# Fitting a minibinder to a Gordonia DUF222 protein

The surface covered by the binder combined helices and loops, with hydrophobic side chains among polar and charged groups. It belonged to a DUF222 domain-containing protein from Gordonia soli, whose sequence here may represent a single domain.

Target: MIMAFDKPPPTPSSLVLDAPPAAAHSDSVDELVAAYGELDAVLDRIAQLSADRCTDAEVVALAKANEVAGRRIASLGLRRLMDVADRDAWRLTGAATMRMFVANHLGVPDVKRRLDHAAALSETYTITGHKQPPELSATADALAEGAIAPEHVSVILDFTDRIPTHVEVDD

Starting binder, with 65 residues and three helices: MSDEDAELIYKILIEIIKKNGIPMDDDIIKRIKNIFKILKDMDIESALKILEELDRPLEKKNKKK

Predicted structure:
Amino acid sequence: MIMAFDKPPPTPSSLVLDAPPAAAHSDSVDELVAAYGELDAVLDRIAQLSADRCTDAEVVALAKANEVAGRRIASLGLRRLMDVADRDAWRLTGAATMRMFVANHLGVPDVKRRLDHAAALSETYTITGHKQPPELSATADALAEGAIAPEHVSVILDFTDRIPTHVEVDD
Amino acid sequence: MSDEDAELIYKILIEIIKKNGIPMDDDIIKRIKNIFKILKDMDIESALKILEELDRPLEKKNKKK
């Protein structure tokens, strides 16, 4: 008995590369989509490079830079989730809900945590199209610049669970 | 961050809890310690902005008076 079936879905870049052109003259690939392609290429290049010629100080600096980059990627990932949620794009995958899309098509192990982060740290729009800042704008900025990690976002959110925010709190 | 700034951050966390009438039980003490550990490793201006955010929501979510 062979588990010979491909278990992984296509890489994220295949969705970008599958965008067929219409009759458009110039490249029809959106700039954000192209930027994720460039990120993928840079990550491939980093994976092939060696630190053998780095000094100890450079190795320490690279470890710090890598941690910051991961935190910044996590921040951008929340924006991508909101981009999907705001237009119900998860329906294209056959998922019945946003939650099921995140769990089953993105493979996120703690879906509630990820969606709670996305809701708290993302801009929203009113029905009239007026932009509203994130509920936790300073926390969102800190994640975006890599000053805190997603685990730290969870600590901050857990703290807010103990602070009353309702009208029924009437002293 | 300096010891003085860290002490300020800690005092502000305590004041947020007291102002909201939250009892200082073991759970809230643990949460204060966890938050403090994060904030003391940030620059003071960023830490204060997060604290301001934590202190602010009562009026926005309190639609009725």

All structures and binding outcomes here were computed, not measured. Each mutant was built on the baseline, the best design up to that point, and compared with it. Mutations always refer to the binder, and residues numbered above 65 belong to the target.

## The helical face and the backbone at 137–139

The first mutant combined Ile35→Arg and Glu53→Met. Ile35 had rested against target Val155, Ile156 and Phe159, while Glu53 hydrogen-bonded to the backbone of Ser137, Ala138 and Thr139. With both mutations introduced, predicted binding declined sharply, and no reliable complex emerged. Arginine brought charge to a hydrophobic patch and methionine lacked the carboxylate, so either could have been responsible.

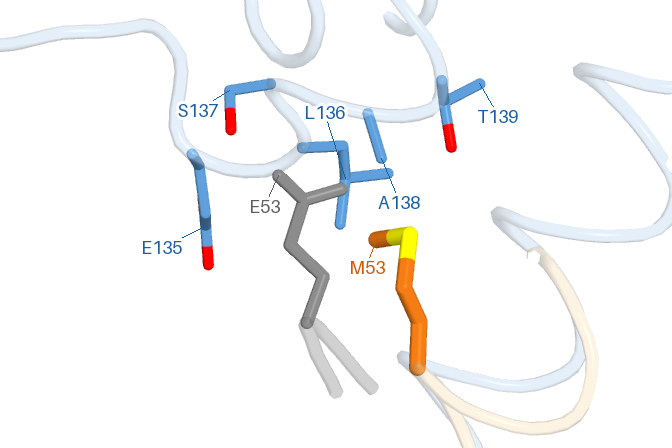
Glu53→Met beside target residues 135–139, with the old side chain gray, the new one orange and the target's residues blue. Here and below, any dashes link polar atoms that lie close in one sampled model; some don't hold up in repeat predictions, and the text doesn't count them.

Next came Arg31→Asn and Glu53→Tyr. Arg31 had hydrogen-bonded to the target's Asp158 backbone and lain against Phe159 and Arg162; Glu53 held its backbone bonds. The prediction classified this mutant as strongly affinity-reducing, with its placement uncertain. Asparagine may have been too short, and tyrosine unable to accept several hydrogen bonds at once.

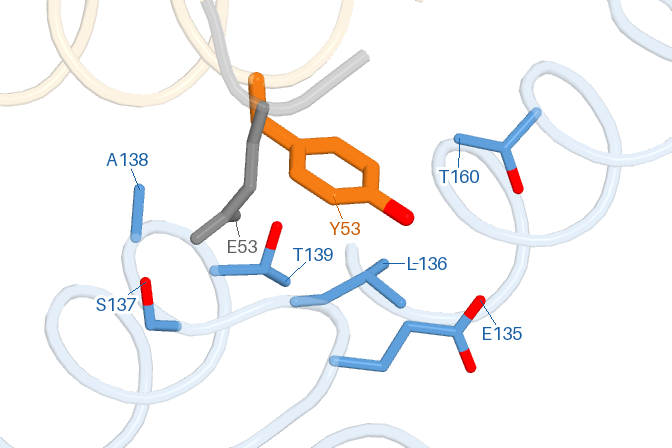
Glu53→Tyr near target residues 135–139 and Thr160.

Leu13→Tyr and Ile35→Leu altered a residue grazing target Phe159 and one seated against it. On this prediction, the pair would make binding much weaker. No dependable arrangement was found. The larger, more polar tyrosine was a plausible culprit, but this mutant could not separate the two.

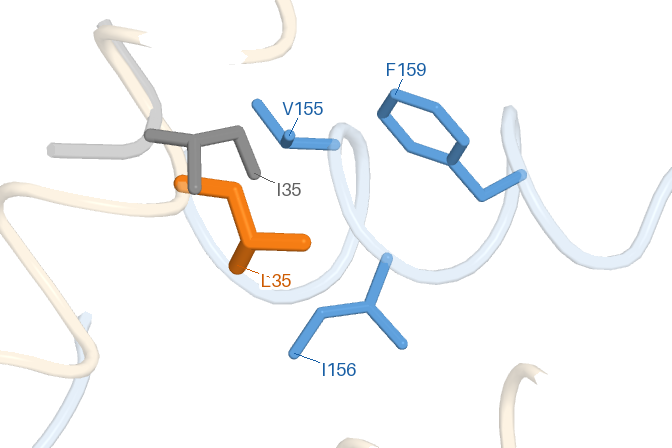
Ile35→Leu beside target Val155, Ile156 and Phe159.

Arg31→Lys was paired with Lys49→Ala. Arg31 had sat close to the like-charged target Arg162, and Lys49 only brushed Ala138. The mutant was annotated as affinity-enhancing in the model and became the baseline. Lys31 still touched Phe159 and Arg162, without the backbone bond or the close approach of charges. Binder Ile22 gained contact with Arg162, while Ile35 left Val155 and Lys61 left Thr165. Reduced repulsion may have helped, though Ala49, still brushing Ala138, could have contributed.

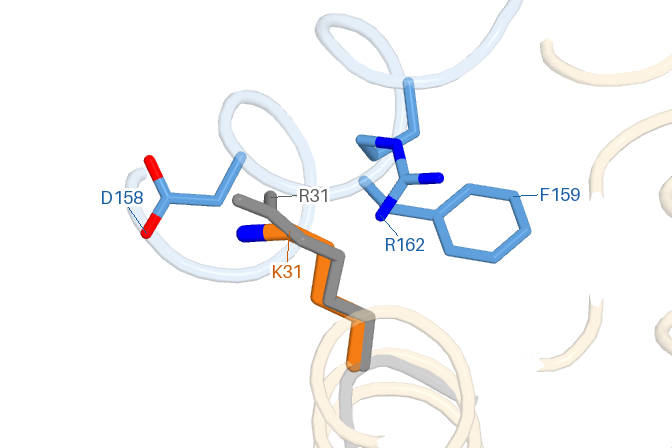
Arg31→Lys beside target Asp158, Phe159 and Arg162.

## The margins of the helical face

Asn34→Lys and Lys61→Thr replaced a residue skimming target Val155 and another with no lasting contact. This mutant's predicted engagement with the target faded. Lys34 lay against Val155 and Thr61 found no partner, so the contacts did not explain the decline.

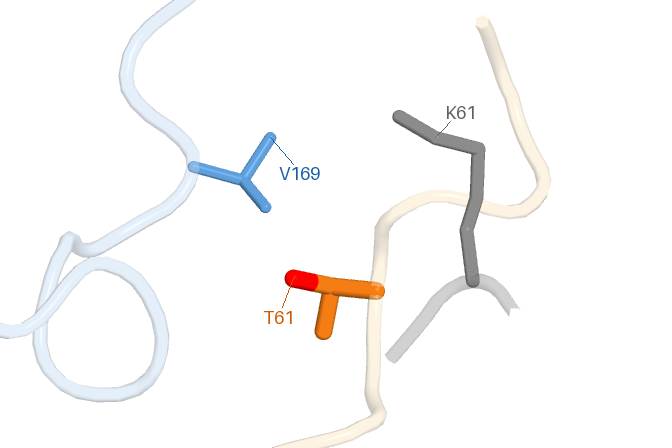
Lys61→Thr near target Val169, with the old binder overlaid on the new pose.

Ile38→Trp came with Leu58→Tyr. Ile38 had nestled against target His152 and Val155, and Leu58 grazed Ile163. When both entered the baseline, modelled binding dropped steeply, leaving no trustworthy structure. Two added aromatic rings may have crowded the interface.

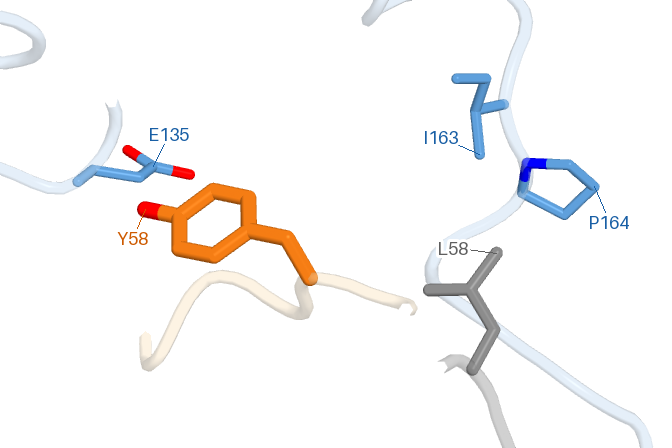
Leu58→Tyr near target Glu135, Ile163 and Pro164, with the mutant overlaid on the earlier pose.

Pro57→Val and Lys61→Gln changed two third-helix residues that lacked steady target contacts. The computed classification was affinity-enhancing, and both were carried forward. Val57 now met target Thr160, and Gln61 hydrogen-bonded to its backbone. The binder shifted, restoring the bond from position 31 to Asp158 but losing the Asn20 contact with Pro164, the Ile22 contact with Arg162 and the Asp25 salt bridge to Arg162. Removing proline may have regularized the helix, while glutamine supplied an amide for bonding; their shares remained unknown.

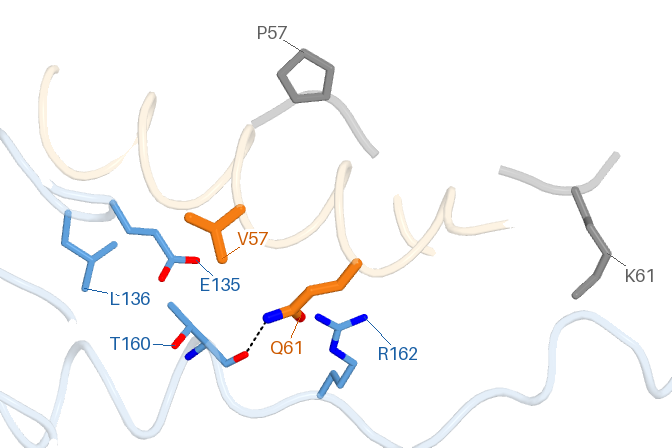
Pro57→Val and Lys61→Gln near target Glu135, Leu136, Thr160 and Arg162, with the old binder overlaid on the new pose.

## Around Phe159 and Val155

Leu54→Ala shortened a side chain touching target Phe159, while Lys65→Gln changed the terminal residue, which brushed Val167. On this prediction, binding would be little different, so the baseline stayed. Ala54 still reached Phe159, suggesting that bulk was dispensable there, and Gln65 grazed Thr165. Gln61 gained a bond to the Arg162 backbone, perhaps offsetting Glu53's lost bonds to Thr139.

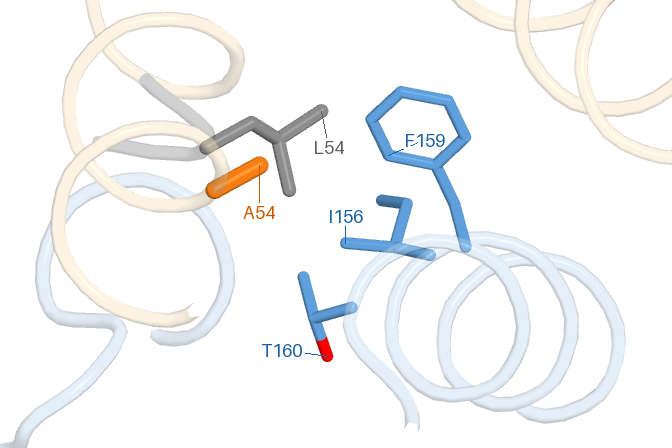
Leu54→Ala beside target Ile156, Phe159 and Thr160.

Ile32→Ser accompanied Glu53→Val. Ile32 had scarcely reached target Phe159, whereas Glu53 bonded to the 137–139 backbone and the Thr139 side chain. The model annotated this mutant as severely affinity-lowering and could not place it reliably. Valine's side chain could make none of those bonds, and serine may also have loosened the binder's core.

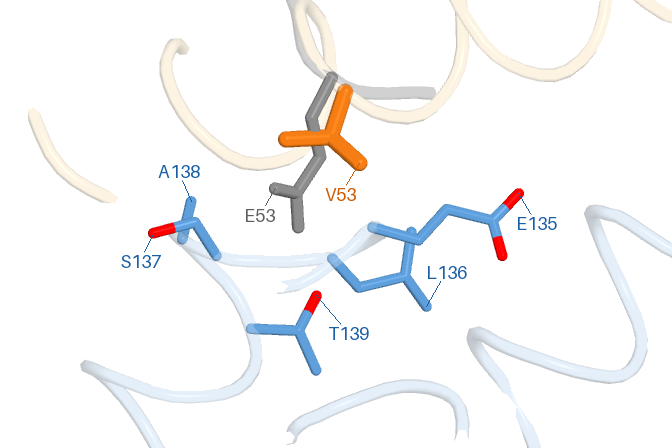
Glu53→Val near target residues 135–139, with the mutant overlaid on the earlier pose.

Ile38→Val was combined with Lys65→Gln, trimming the residue against target His152 and Val155 and neutralizing the side chain near Val167. Predicted engagement intensified, making this the new baseline. Val38 kept both contacts, and Gln65 just brushed Arg162. A smaller side chain at 38 may have fitted more comfortably, but the contacts offered no clear explanation, and neither mutation was tested alone.

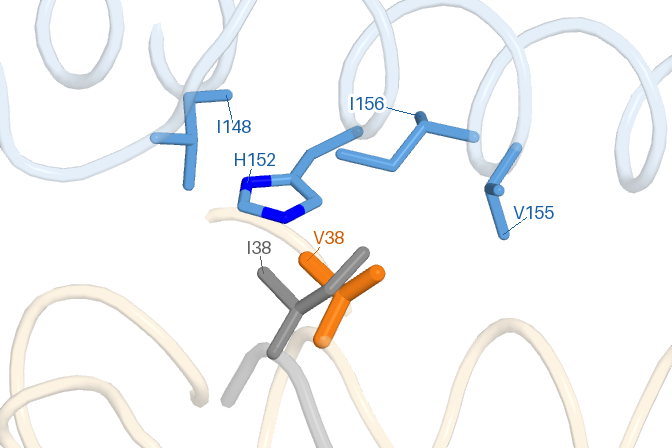
Ile38→Val among target Ile148, His152, Val155 and Ile156.

Ile28→Met and Ile35→Leu followed. Ile28 had touched target Ile163, and Ile35 both Ile156 and Phe159. When these were introduced, predicted binding held steady, and neither was kept. Met28 moved to Phe159 and Arg162, while Leu35 preserved both partners, consistent with one hydrophobic side chain standing in for another.

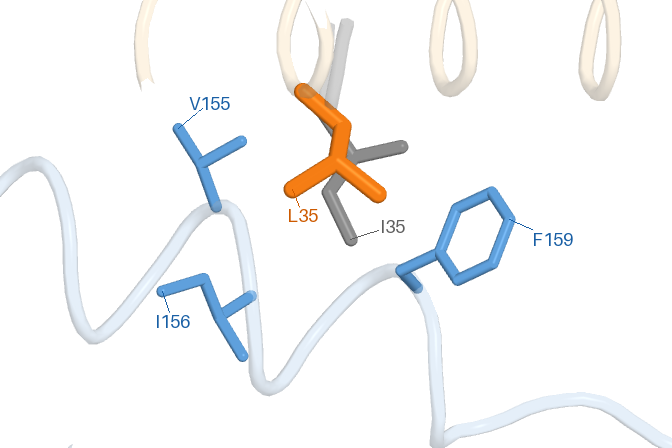
Ile35→Leu against target Val155, Ile156 and Phe159.

Asp25→Ser, at a loop position by now without a steady partner, was also paired with Ile35→Leu against target Ile156 and Phe159. The predicted classification was affinity-neutral, leaving the baseline unchanged. Ser25 stayed clear, Leu35 held both contacts, and binder Leu54 additionally reached Ile156. The hydrophobic packing apparently survived intact.

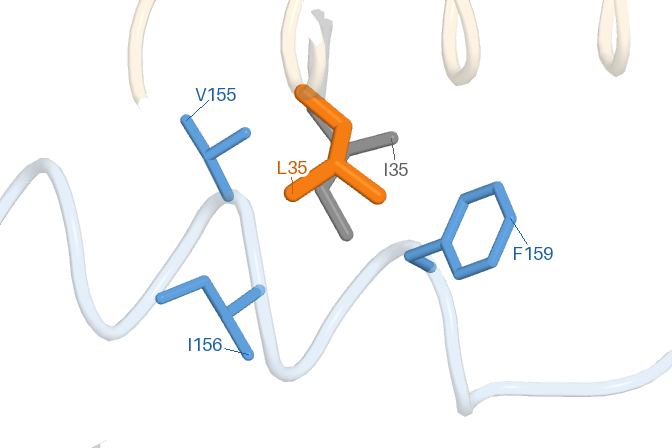
Ile35→Leu next to target Val155, Ile156 and Phe159.

Lys11→Gly changed a first-helix residue with no regular target contact, again alongside Ile35→Leu at the same patch. On this prediction, binding would be about the same, and the baseline stood. Gly11 touched nothing consistently, and Leu35 added Val155. Leucine's repeated tolerance cast suspicion on Tyr13 in the earlier pairing, although the baseline had since changed.

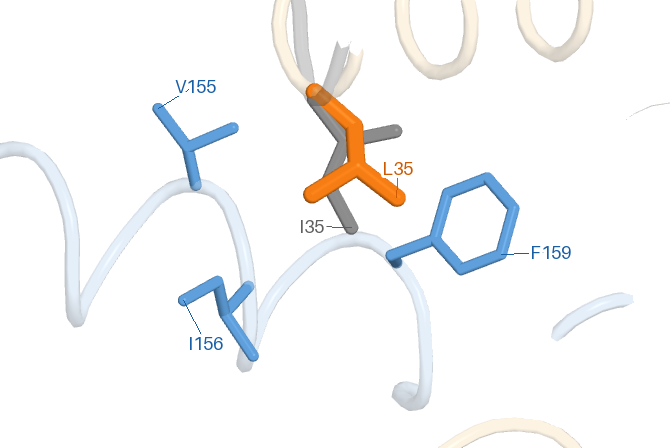
Ile35→Leu facing target Val155, Ile156 and Phe159.

Ile17→Pro and Ser46→Thr replaced a residue lying against target Phe159 and one without a stable contact. The mutant was annotated as affinity-lowering in the prediction. Pro17 still met Phe159 and Thr46 grazed Ala142, but binder Ile28 lost Ile163 and Met42 lost Ile148. Proline, lacking a backbone NH, may have distorted the first helix and disturbed packing farther away.

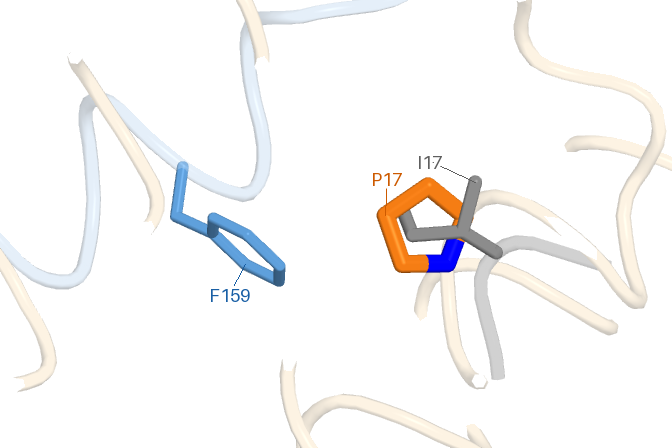
Ile17→Pro beside target Phe159.

## Backbone sites and the loop around Arg162

Lys31→Trp and Glu53→Trp replaced the binder's links to the target backbone at Asp158 and at 137–139. Modelled engagement faded drastically, with no credible complex. The bulky rings probably could not reproduce either set of hydrogen bonds.

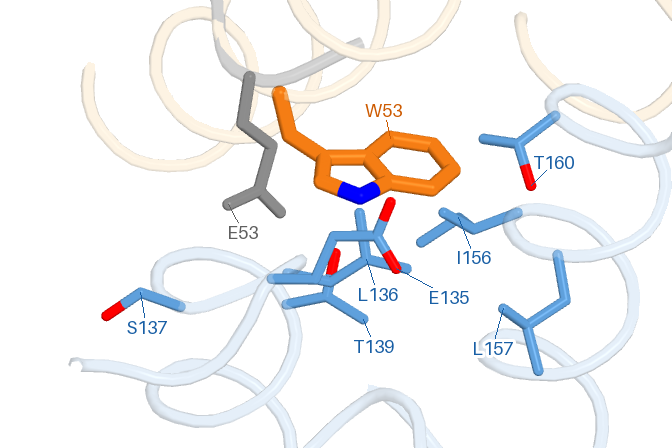
Glu53→Trp near target Glu135, Ser137, Thr139 and Ile156, with the mutant overlaid on the earlier pose.

Glu53→Met returned with Gln65→Leu, changing the partner of target residues 137–139 and a residue only skimming Arg162. With these in the baseline, predicted binding fell heavily, and the binder's position was unresolved. Because residue 65 was so peripheral, the missing carboxylate was the likelier cause.

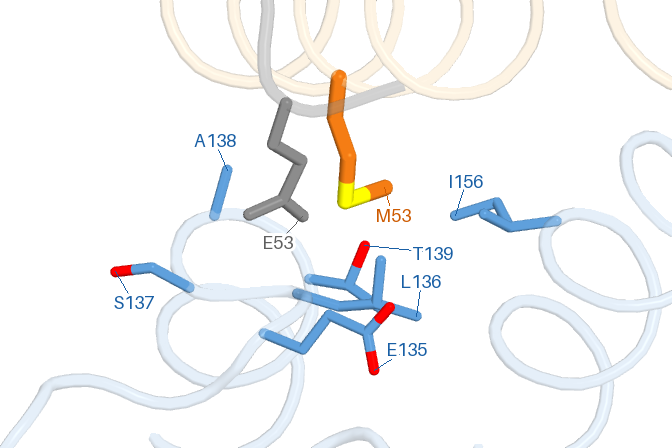
Glu53→Met near target residues 135–139 and Ile156.

Asp26→Ala and Asn62→Arg altered a residue with no persistent contact and one brushing target Thr165. The computed classification was affinity-neutral, and the baseline was retained. Ala26 stayed clear and Arg62 still only brushed Thr165, so both charge changes probably lay too far out to matter.

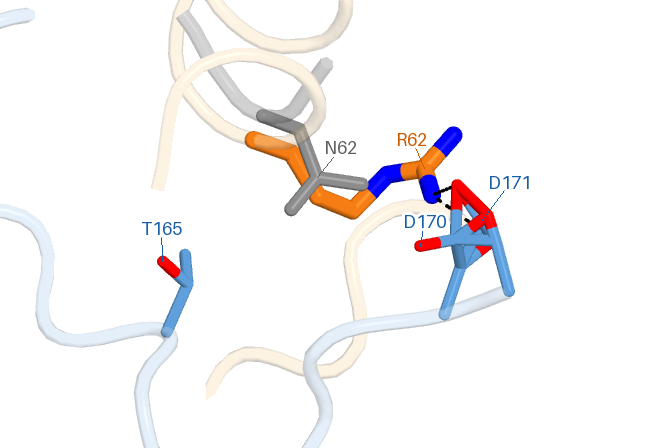
Asn62→Arg near target Thr165, Asp170 and Asp171.

Ile17→Val and Gln65→Asp changed residues resting on target Phe159 and grazing Arg162, respectively. On this prediction, binding would be essentially unchanged, so neither was adopted. Val17 kept its contact, and Asp65 formed a salt bridge with Arg162. An ion pair at an exposed chain end may have offered little over contact with water.

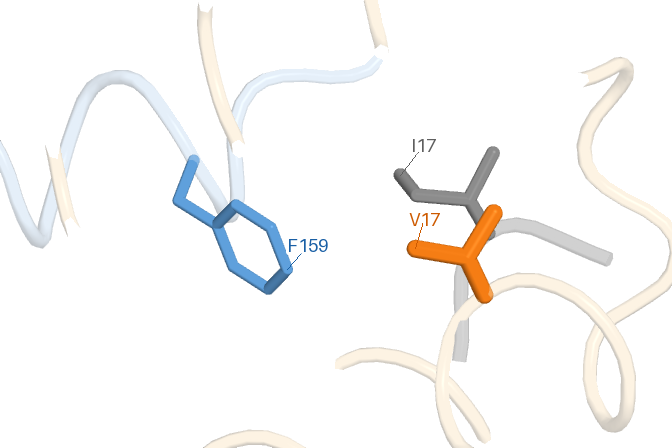
Ile17→Val beside target Phe159.

## The interface as a whole

The best design carried Arg31→Lys, Ile38→Val, Lys49→Ala, Pro57→Val, Lys61→Gln and Lys65→Gln. Its interface was modelled with confidence, and its predicted binding far exceeded that of the start.

Final binder: MSDEDAELIYKILIEIIKKNGIPMDDDIIKKIKNIFKVLKDMDIESALAILEELDRVLEKQNKKQ

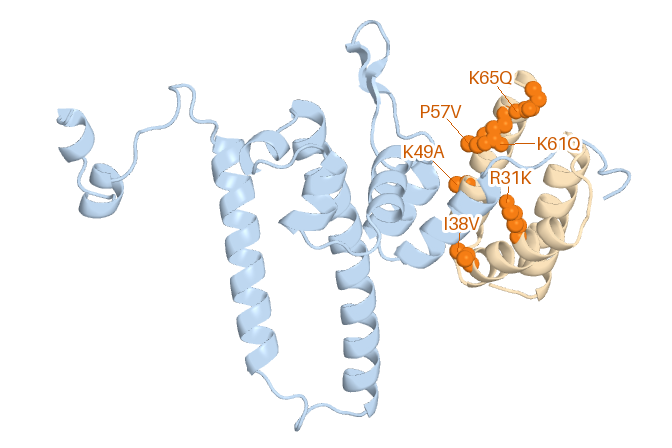
The final complex, with the target pale blue, the binder pale orange and side chains differing from the start as orange spheres.

The predictions favored an aliphatic surface around target Phe159, supplied by binder Leu13, Ile17, Ile35, Leu54 and Leu58. Val38 against His152 and Val155, Met42 against Ile148, Ile50 against Ala138, Thr139 and Ile156, and Ile22 and Ile28 against Ile163 extended it. Modest hydrophobic substitutions were tolerated at 17, 28, 35 and 54.

They also favored polar side chains that reached the target's backbone: Glu53 at 137–139, Lys31 at Asp158, and Gln61, alongside Val57, at Thr160. Glu53 had the strongest case for preservation, since every mutant replacing it lost a reliable complex, although each carried a second mutation.

With the same caution about paired mutations, the predictions argued against large aromatics at 13, 31, 38 and 58, charge at 35, and proline at helical positions 17 and 57. Changing charges at the periphery offered little consistent predicted benefit, even when it created a salt bridge.